Researcher: The target is a VRR-NUC domain-containing protein from Rubrobacter calidifluminis, and the binder is a nanobody.

Target sequence: MKNARVLREEYLRELDFSISEKNFTTRVKGIFRAAGWLTYHTWNSKHSDAGFPDLICVKDERIVAIELKVGRNRPTGHQRRWLEALARAGIETYVMWPRYEPEITKIAAGESSAREGKLEKR

Starting nanobody: DVQLVESGGGLVQAGGSLGLSCAASGTDLRGHVVGWYRQAPGKQREMVATSRVNGRTNYADSAKGRFTISRDNAKNTVYLQMNSLKPEDTAVYYCNYRPAYDFDPEDGYWGQGTQVTVSS

The predicted pose of the binder on its target:
Amino acid sequence: MKNARVLREEYLRELDFSISEKNFTTRVKGIFRAAGWLTYHTWNSKHSDAGFPDLICVKDERIVAIELKVGRNRPTGHQRRWLEALARAGIETYVMWPRYEPEITKIAAGESSAREGKLEKR
Amino acid sequence: DVQLVESGGGLVQAGGSLGLSCAASGTDLRGHVVGWYRQAPGKQREMVATSRVNGRTNYADSAKGRFTISRDNAKNTVYLQMNSLKPEDTAVYYCNYRPAYDFDPEDGYWGQGTQVTVSS
Repeated sequence: MKNARVLREEYLRELDFSISEKNFTTRVKGIFRAAGWLTYHTWNSKHSDAGFPDLICVKDERIVAIELKVGRNRPTGHQRRWLEALARAGIETYVMWPRYEPEITKIAAGESSAREGKLEKR
Repeated sequence: DVQLVESGGGLVQAGGSLGLSCAASGTDLRGHVVGWYRQAPGKQREMVATSRVNGRTNYADSAKGRFTISRDNAKNTVYLQMNSLKPEDTAVYYCNYRPAYDFDPEDGYWGQGTQVTVSS
């Protein structure tokens, strides 16, 4: 019988596979816009440098750069390089999967993520 | 190779204060979420405080008002000032550095820990 930590991780993985990246992007944009942010979705264009984050969100003096992922996908090397450079410049950066939607809502509202505050039992 | 070294732990009477520090080498404090976690015997490791490069901080309810996280990017060091200590604060305290974009502390680096013991 699997323990509760294993079952929770399986549930979180199912969340990550539950939506397409396109639909997840639309949902995240909606969350930020409903909270009063300007949002810019970068397009995959032959005229753009590789790896720039999917979303730039701006409100007041905050800029948040977001790379969106679904399933088991992880950021590419180009994407990580951009995120690291932006973070060093003081810009808030995130890589987000659907499991983090509650934290996305808190970030848009001006609060920290609740998952940063707890470790699951191992 | 990334190394995180905590210091400042020890024995203190209830109501006292301790300052913890965590010096990093092999990585840059900027671009990271840095934080303090603690683990008491028989309990799971829990967040105490985190800090982002943009100045945002987060505290566990048990730490709010008593503990202050700070960072010194030039010294590549993060600090935890602990005031009004209680016996319940007795634990091994760990620092953690992870990429700023990553929500999961298990994706980051951990120090070896420093013991804090608060006597009644």

Where is the site?

Modeller: It spans helices, strands and a loop region near the target's C-terminus. Numbering runs sequentially along each chain, with no antibody scheme. All structures and binding effects here are computed, and none has been measured.

Researcher: Taking the starting nanobody as the working design, what do p.Val33Asn and p.Asn54His do?

Modeller: Predicted affinity is lower. Val33 in CDR1 only grazes the target's Glu116, while Asn54 in CDR2 hydrogen-bonds to its Glu92. The bulkier histidine may spoil that bond, but the variant has no reliable pose, and either mutation could be responsible.

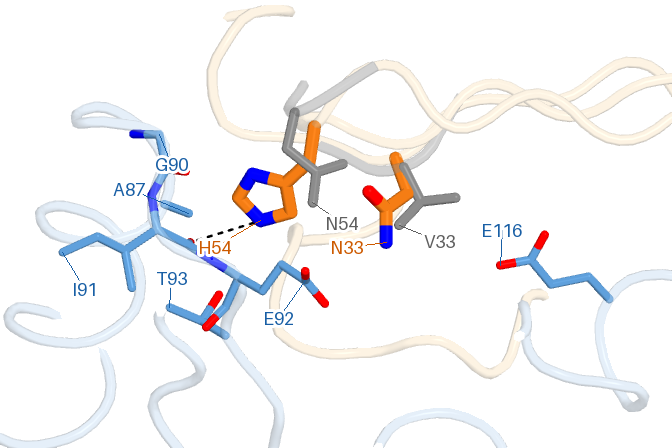
Mutations p.Val33Asn and p.Asn54His are shown with target Glu92 and Glu116, old side chains in gray, new ones in orange and target residues in blue. The close-ups each come from a single predicted structure, whose polar contacts are dashed; some don't hold up in repeat predictions, and the text doesn't count them.

Researcher: What about p.Pro105Arg in CDR3?

Modeller: It lowers predicted affinity. Pro105 rests against the target's Leu119, and with arginine the binder cannot be placed with confidence. A long, charged side chain is probably a poor partner for leucine, and the loop also loses proline's rigidity.

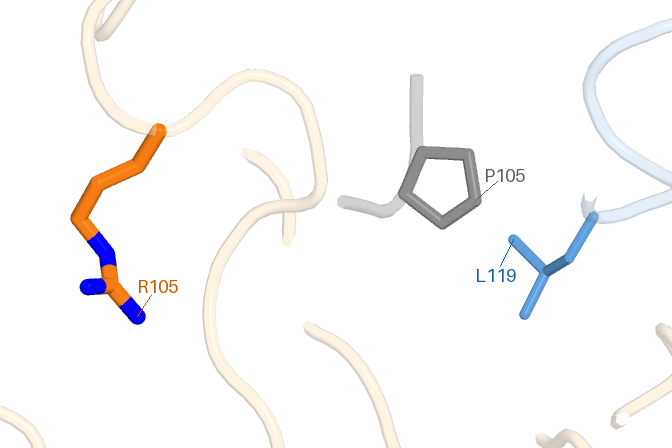
Mutation p.Pro105Arg is overlaid on the earlier pose with target Leu119.

Researcher: And p.Asp28Val in CDR1?

Modeller: Predicted affinity is much lower. Asp28 forms a salt bridge with the target's Arg88, which valine cannot do, and no dependable pose emerges. The binder's Arg30 also lies near that arginine, so the aspartate may help offset repulsion between them.

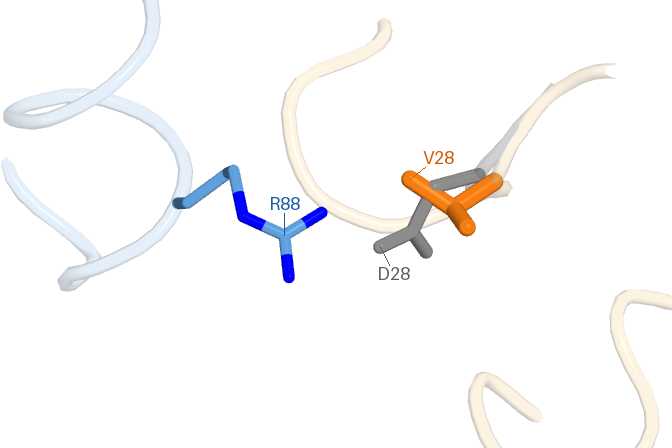
Mutation p.Asp28Val is overlaid on the earlier pose with target Arg88.

Researcher: How does a design with p.Tyr101Phe and p.Phe103Leu in CDR3 fare?

Modeller: Predicted affinity is about the same, so the working design stays. Like the tyrosine, Phe101 lies against the target's Leu83, Thr93, Tyr94 and Val95 and makes a backbone hydrogen bond with Val95. It also touches target Arg80, and the hydroxyl seems dispensable here. Leu103 keeps the target's Tyr94, Met96 and Tyr100 but no longer reaches its Glu103 and Ile107. New contacts from the binder's Met47 and Thr50 to target Glu116 may compensate.

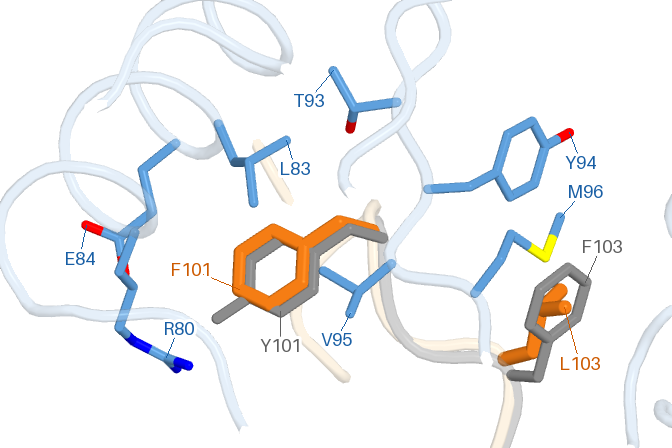
Mutations p.Tyr101Phe and p.Phe103Leu are shown with target Leu83, Tyr94, Val95 and Met96.

Researcher: What happens with p.Arg56Lys and p.Asn58Gly in CDR2?

Modeller: Together they give much lower predicted affinity. Arg56 hydrogen-bonds to the backbone of target Gly110, despite sitting near the positively charged Arg62 there, and Asn58 leans on target Ser112. Lysine keeps the charge, whereas glycine removes a side chain and may loosen the structure. With the pose uncertain, their effects cannot be separated.

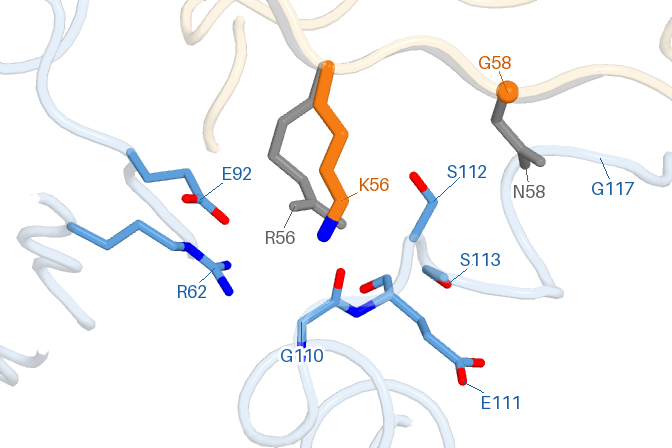
Mutations p.Arg56Lys and p.Asn58Gly are overlaid on the earlier pose with target Arg62, Gly110 and Ser112.

Researcher: And p.Val33Met with p.Arg52Ser?

Modeller: Predicted affinity falls a long way, and the binding arrangement is unresolved. Arg52 in CDR2 lies against the target's Tyr94 and forms a salt bridge with its Glu116. Serine may be too short to reach either, while methionine adds bulk where Val33 only brushes Glu116. Either could contribute.

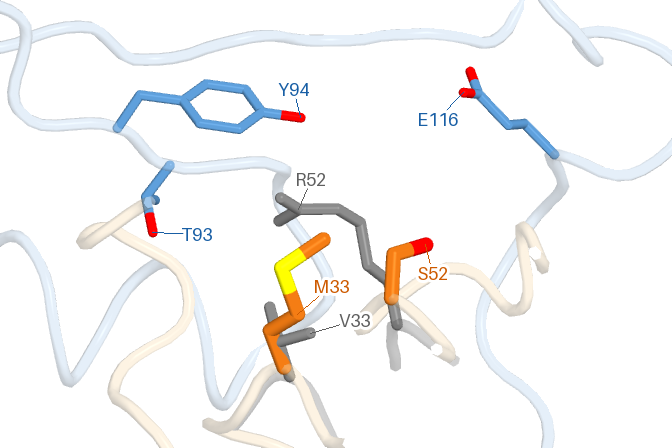
Mutations p.Val33Met and p.Arg52Ser are shown with target Thr93, Tyr94 and Glu116.

Researcher: What do p.Arg98Trp and p.Phe103Tyr do in CDR3?

Modeller: This design has lower predicted affinity. Tryptophan cannot replace the salt bridge from Arg98 to target Glu116, and tyrosine brings a hydroxyl to the partly hydrophobic patch around target Met96 and Ile107. Both are plausible costs, though no trustworthy pose confirms them.

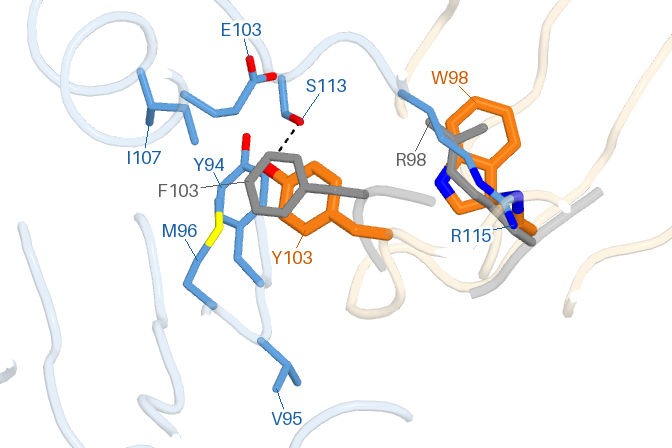
Mutations p.Arg98Trp and p.Phe103Tyr are shown with target Tyr94, Met96, Glu103 and Ile107.

Researcher: How about p.Asp28Glu, p.Tyr101His and p.Asp104Thr together?

Modeller: Predicted affinity is far lower, with no settled pose. Glu28 keeps the charge that pairs with target Arg88 but has a different reach. His101 offers a smaller, more polar ring to target Leu83 and Val95. Thr104 removes a CDR3 charge that only skims target Tyr100. The loss belongs to the combination.

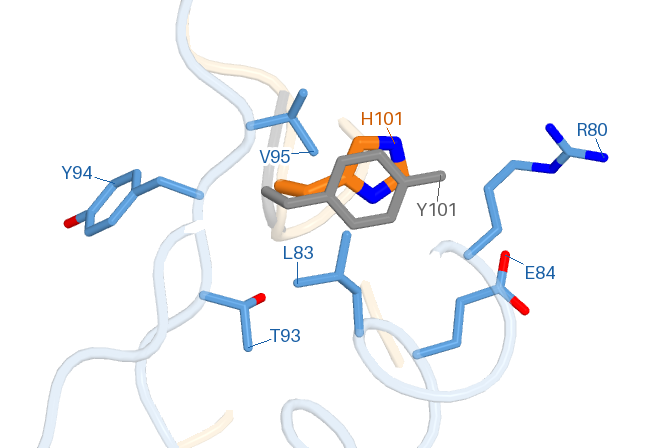
Mutation p.Tyr101His is shown with target Leu83, Thr93, Tyr94 and Val95.

Researcher: And p.Tyr101Glu alone?

Modeller: That makes predicted affinity much lower and leaves the binder's placement in doubt. A carboxylate replaces the ring that covers target Leu83, Thr93, Tyr94 and Val95. Glutamate could still make the backbone hydrogen bond, so the likelier problem is lost packing and a charge against nonpolar side chains.

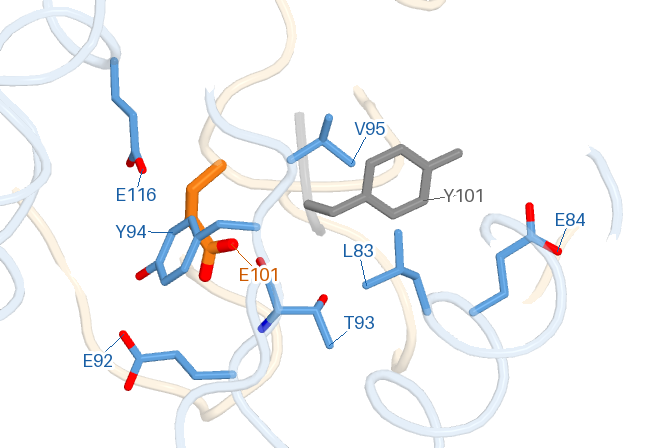
Mutation p.Tyr101Glu is overlaid on the earlier pose with target Leu83, Glu84, Tyr94 and Val95.

Researcher: What does p.Phe103Pro do?

Modeller: Predicted affinity is higher, and this becomes the working design. Proline gives up the target's Tyr94, Glu103 and Ile107, keeps its Met96 and Tyr100, and picks up its Val95 and Trp97. The binder's Tyr101 now also touches target Arg80. Proline may steady CDR3 against this stretch of the target, though the contacts alone do not clearly explain the gain.

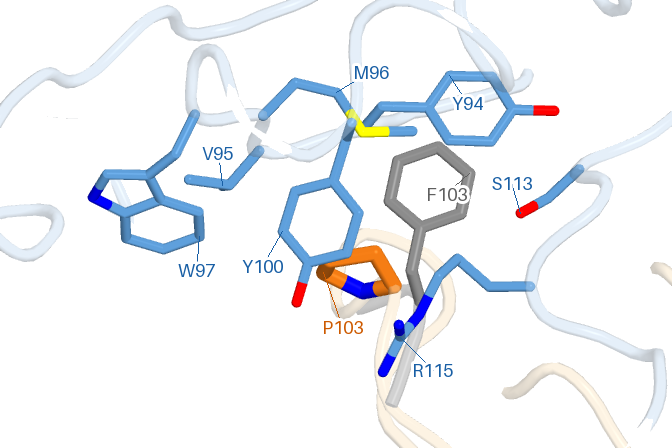
Mutation p.Phe103Pro is shown with target Val95, Met96, Trp97 and Tyr100.

Researcher: What about p.Arg30Gln, p.Asn54Glu and p.Ala100Phe on that background?

Modeller: They leave predicted affinity much lower. In the working design, Arg30 hydrogen-bonds to the backbone of target Arg88, Asn54 sits against target Gly90, and Ala100 in CDR3 just brushes target Ala87 and Thr93. Glutamine could lose that bond, glutamate could repel the target's nearby Glu92, and phenylalanine may not fit. No convincing pose distinguishes these possibilities.

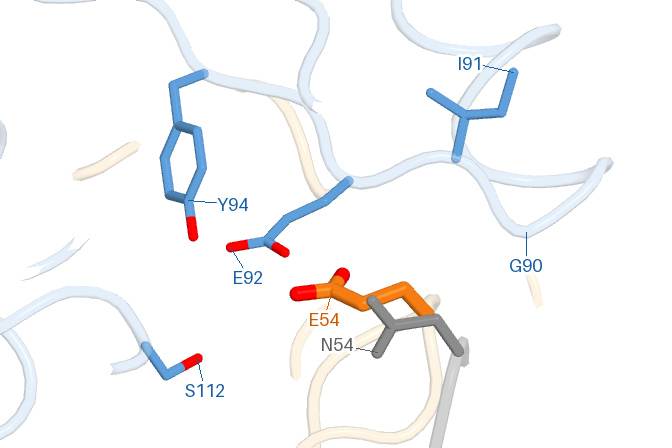
Mutation p.Asn54Glu is overlaid on the earlier pose with target Gly90, Ile91 and Glu92.

Researcher: And p.Val53Ile, p.Asn54Arg and p.Tyr101Arg?

Modeller: Far lower predicted affinity results, without a reliable pose. Val53 in CDR2 lightly touches target Ala87 and Gly90, and Asn54 also meets Gly90, so larger residues may crowd that spot. Arg101 would put a positive charge near the target's Arg80 and Leu83. That fits a preference for a neutral ring at binder position 101, without isolating it.

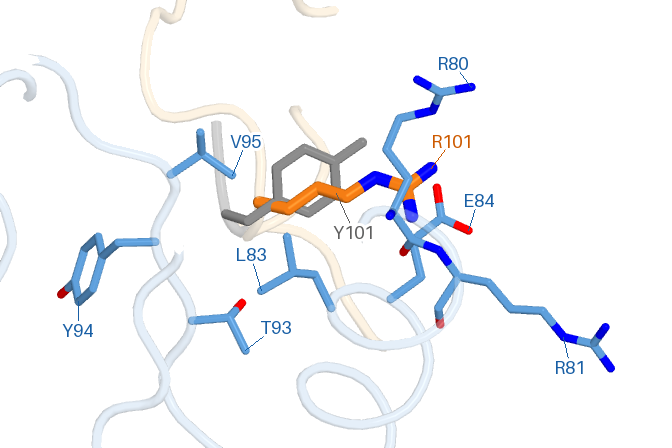
Mutation p.Tyr101Arg is overlaid on the earlier pose with target Arg80, Leu83, Tyr94 and Val95.

Researcher: How do p.Arg30Lys, p.Tyr101Phe and p.Pro105Ala fare?

Modeller: Predicted affinity is much lower, and the pose is uncertain. Lysine may not reproduce the bond from Arg30 to the backbone of target Arg88, and alanine offers target Leu119 less surface than proline while freeing the loop. Phe101 keeps its contacts when paired with Leu103, which casts suspicion on the other mutations, but the background differs here.

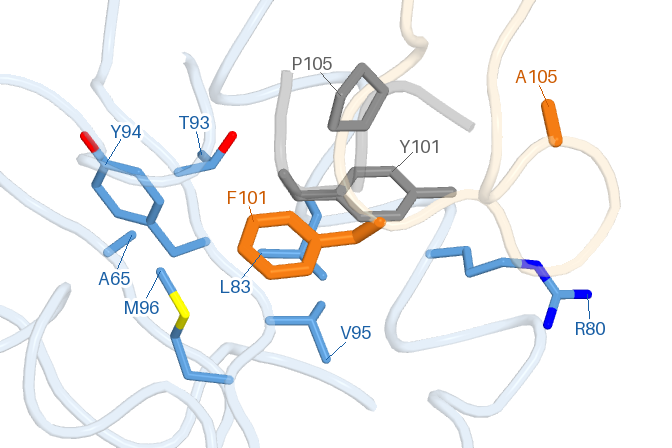
Mutations p.Tyr101Phe and p.Pro105Ala are overlaid on the earlier pose with target Arg80, Leu83, Tyr94 and Val95.

Researcher: What happens with p.Arg52Gln and p.Asp104Glu?

Modeller: The pair gives higher predicted affinity and joins Pro103 in the working design. Going in, Arg52 lies against target Glu92 and Tyr94. Glutamine keeps the Glu92 contact and hydrogen-bonds to Tyr94. Glu104 retains the salt bridge that Asp104 now makes with target Arg115 and, probably through its extra length, also contacts and hydrogen-bonds to target Tyr100.

Elsewhere, the binder's Asn54 meets target Glu92, its Tyr101 gains a backbone hydrogen bond to target Thr93, and its Asp107 forms a salt bridge with target Arg122. The added polar contacts may explain the gain, but neither mutation can be credited alone.

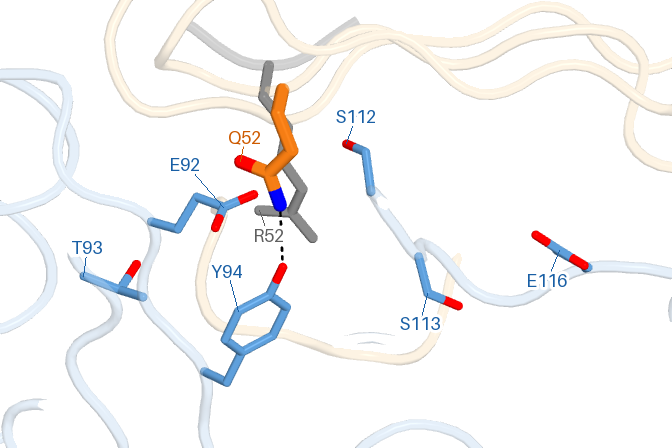
Mutation p.Arg52Gln is shown with target Glu92, Tyr94 and Ser113.

Researcher: And p.His32Arg, p.Thr57Ala and p.Pro103Phe?

Modeller: Predicted affinity is higher, so all three are carried forward. Position 32 in CDR1 has no lasting target contact before or after, and Ala57 in CDR2 loses threonine's faint touch on target Ser112. The restored Phe103 extends beyond the target's Met96 and Tyr100 to its Tyr94, Glu103 and Ile107, while the binder's Tyr101 loses its backbone bond to target Thr93. The broader packing could help, but proline beats phenylalanine in the starting background. Either context matters or the other mutations act indirectly.

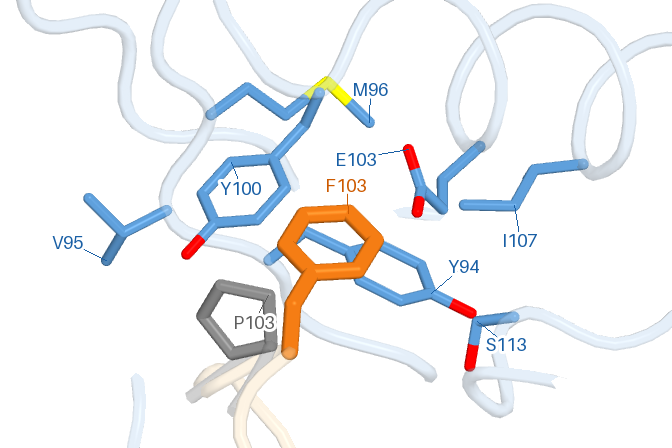
Mutation p.Pro103Phe is shown with target Tyr94, Met96, Tyr100, Glu103 and Ile107.

Researcher: What do p.Gly31Asp and p.Arg56Lys do?

Modeller: Predicted affinity is lower, and neither is kept. Asp31 in CDR1 presses against target Ala87 and Arg88, which glycine only grazes. Lys56 keeps the bond to target Gly110 and the like-charge contact with target Arg62, and adds packing on target Glu111 and Ser112. The binder's Gln52 and Pro105 gain contacts with target Ser112 and Arg115 respectively, but its Thr50 leaves target Ala114 and its Asn58 leaves Ser112. Those losses may matter, although the contacts give no clear explanation.

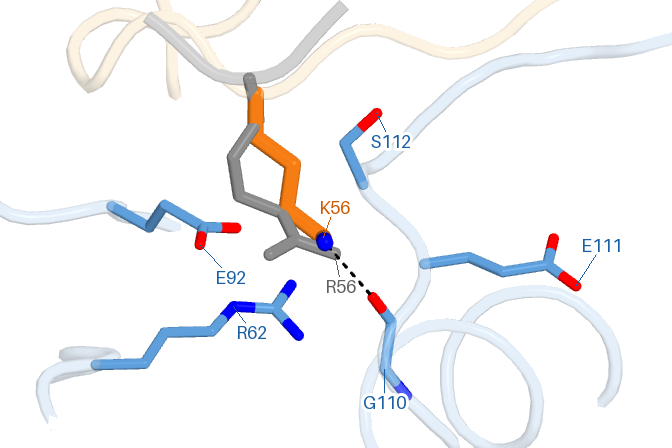
Mutation p.Arg56Lys is shown with target Arg62, Gly110, Glu111 and Ser112.

Researcher: Which design is best overall?

Modeller: The one with p.His32Arg, p.Arg52Gln, p.Thr57Ala and p.Asp104Glu, and phenylalanine back at position 103. Its predicted affinity is much higher than the starting nanobody's, and its interface is modelled with confidence.

Final nanobody: DVQLVESGGGLVQAGGSLGLSCAASGTDLRGRVVGWYRQAPGKQREMVATSQVNGRANYADSAKGRFTISRDNAKNTVYLQMNSLKPEDTAVYYCNYRPAYDFEPEDGYWGQGTQVTVSS

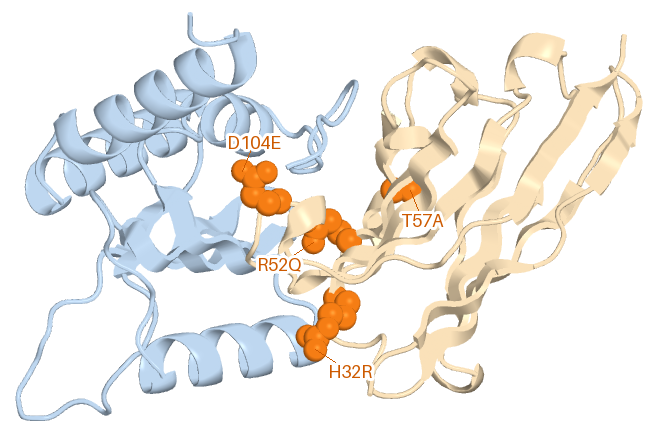
The final complex is shown with the target in pale blue, the binder in pale orange and side chains differing from the start as orange spheres.

Researcher: So what does this target want from a binder?

Modeller: In CDR3, the predictions favor a neutral aromatic ring at binder position 101, covering target Leu83 and the strand around Val95. Position 103 suits a nonpolar residue against target Met96 and Tyr100, either phenylalanine or proline depending on background. Pro105, with the framework's Tyr37 and Trp110, covers target Leu119.

Around that core, they favor Asp28 opposite target Arg88, and Gln52 together with Glu104, which hydrogen-bond to target Tyr94 and Tyr100 respectively. Asn54, Arg56 and Asn58 are worth keeping for target Glu92, Gly110 and Ser112, though they are only ever changed in combinations.

The clearest things to avoid are valine at binder position 28, glutamate at 101 and arginine at 105, each of which lowers predicted affinity on its own.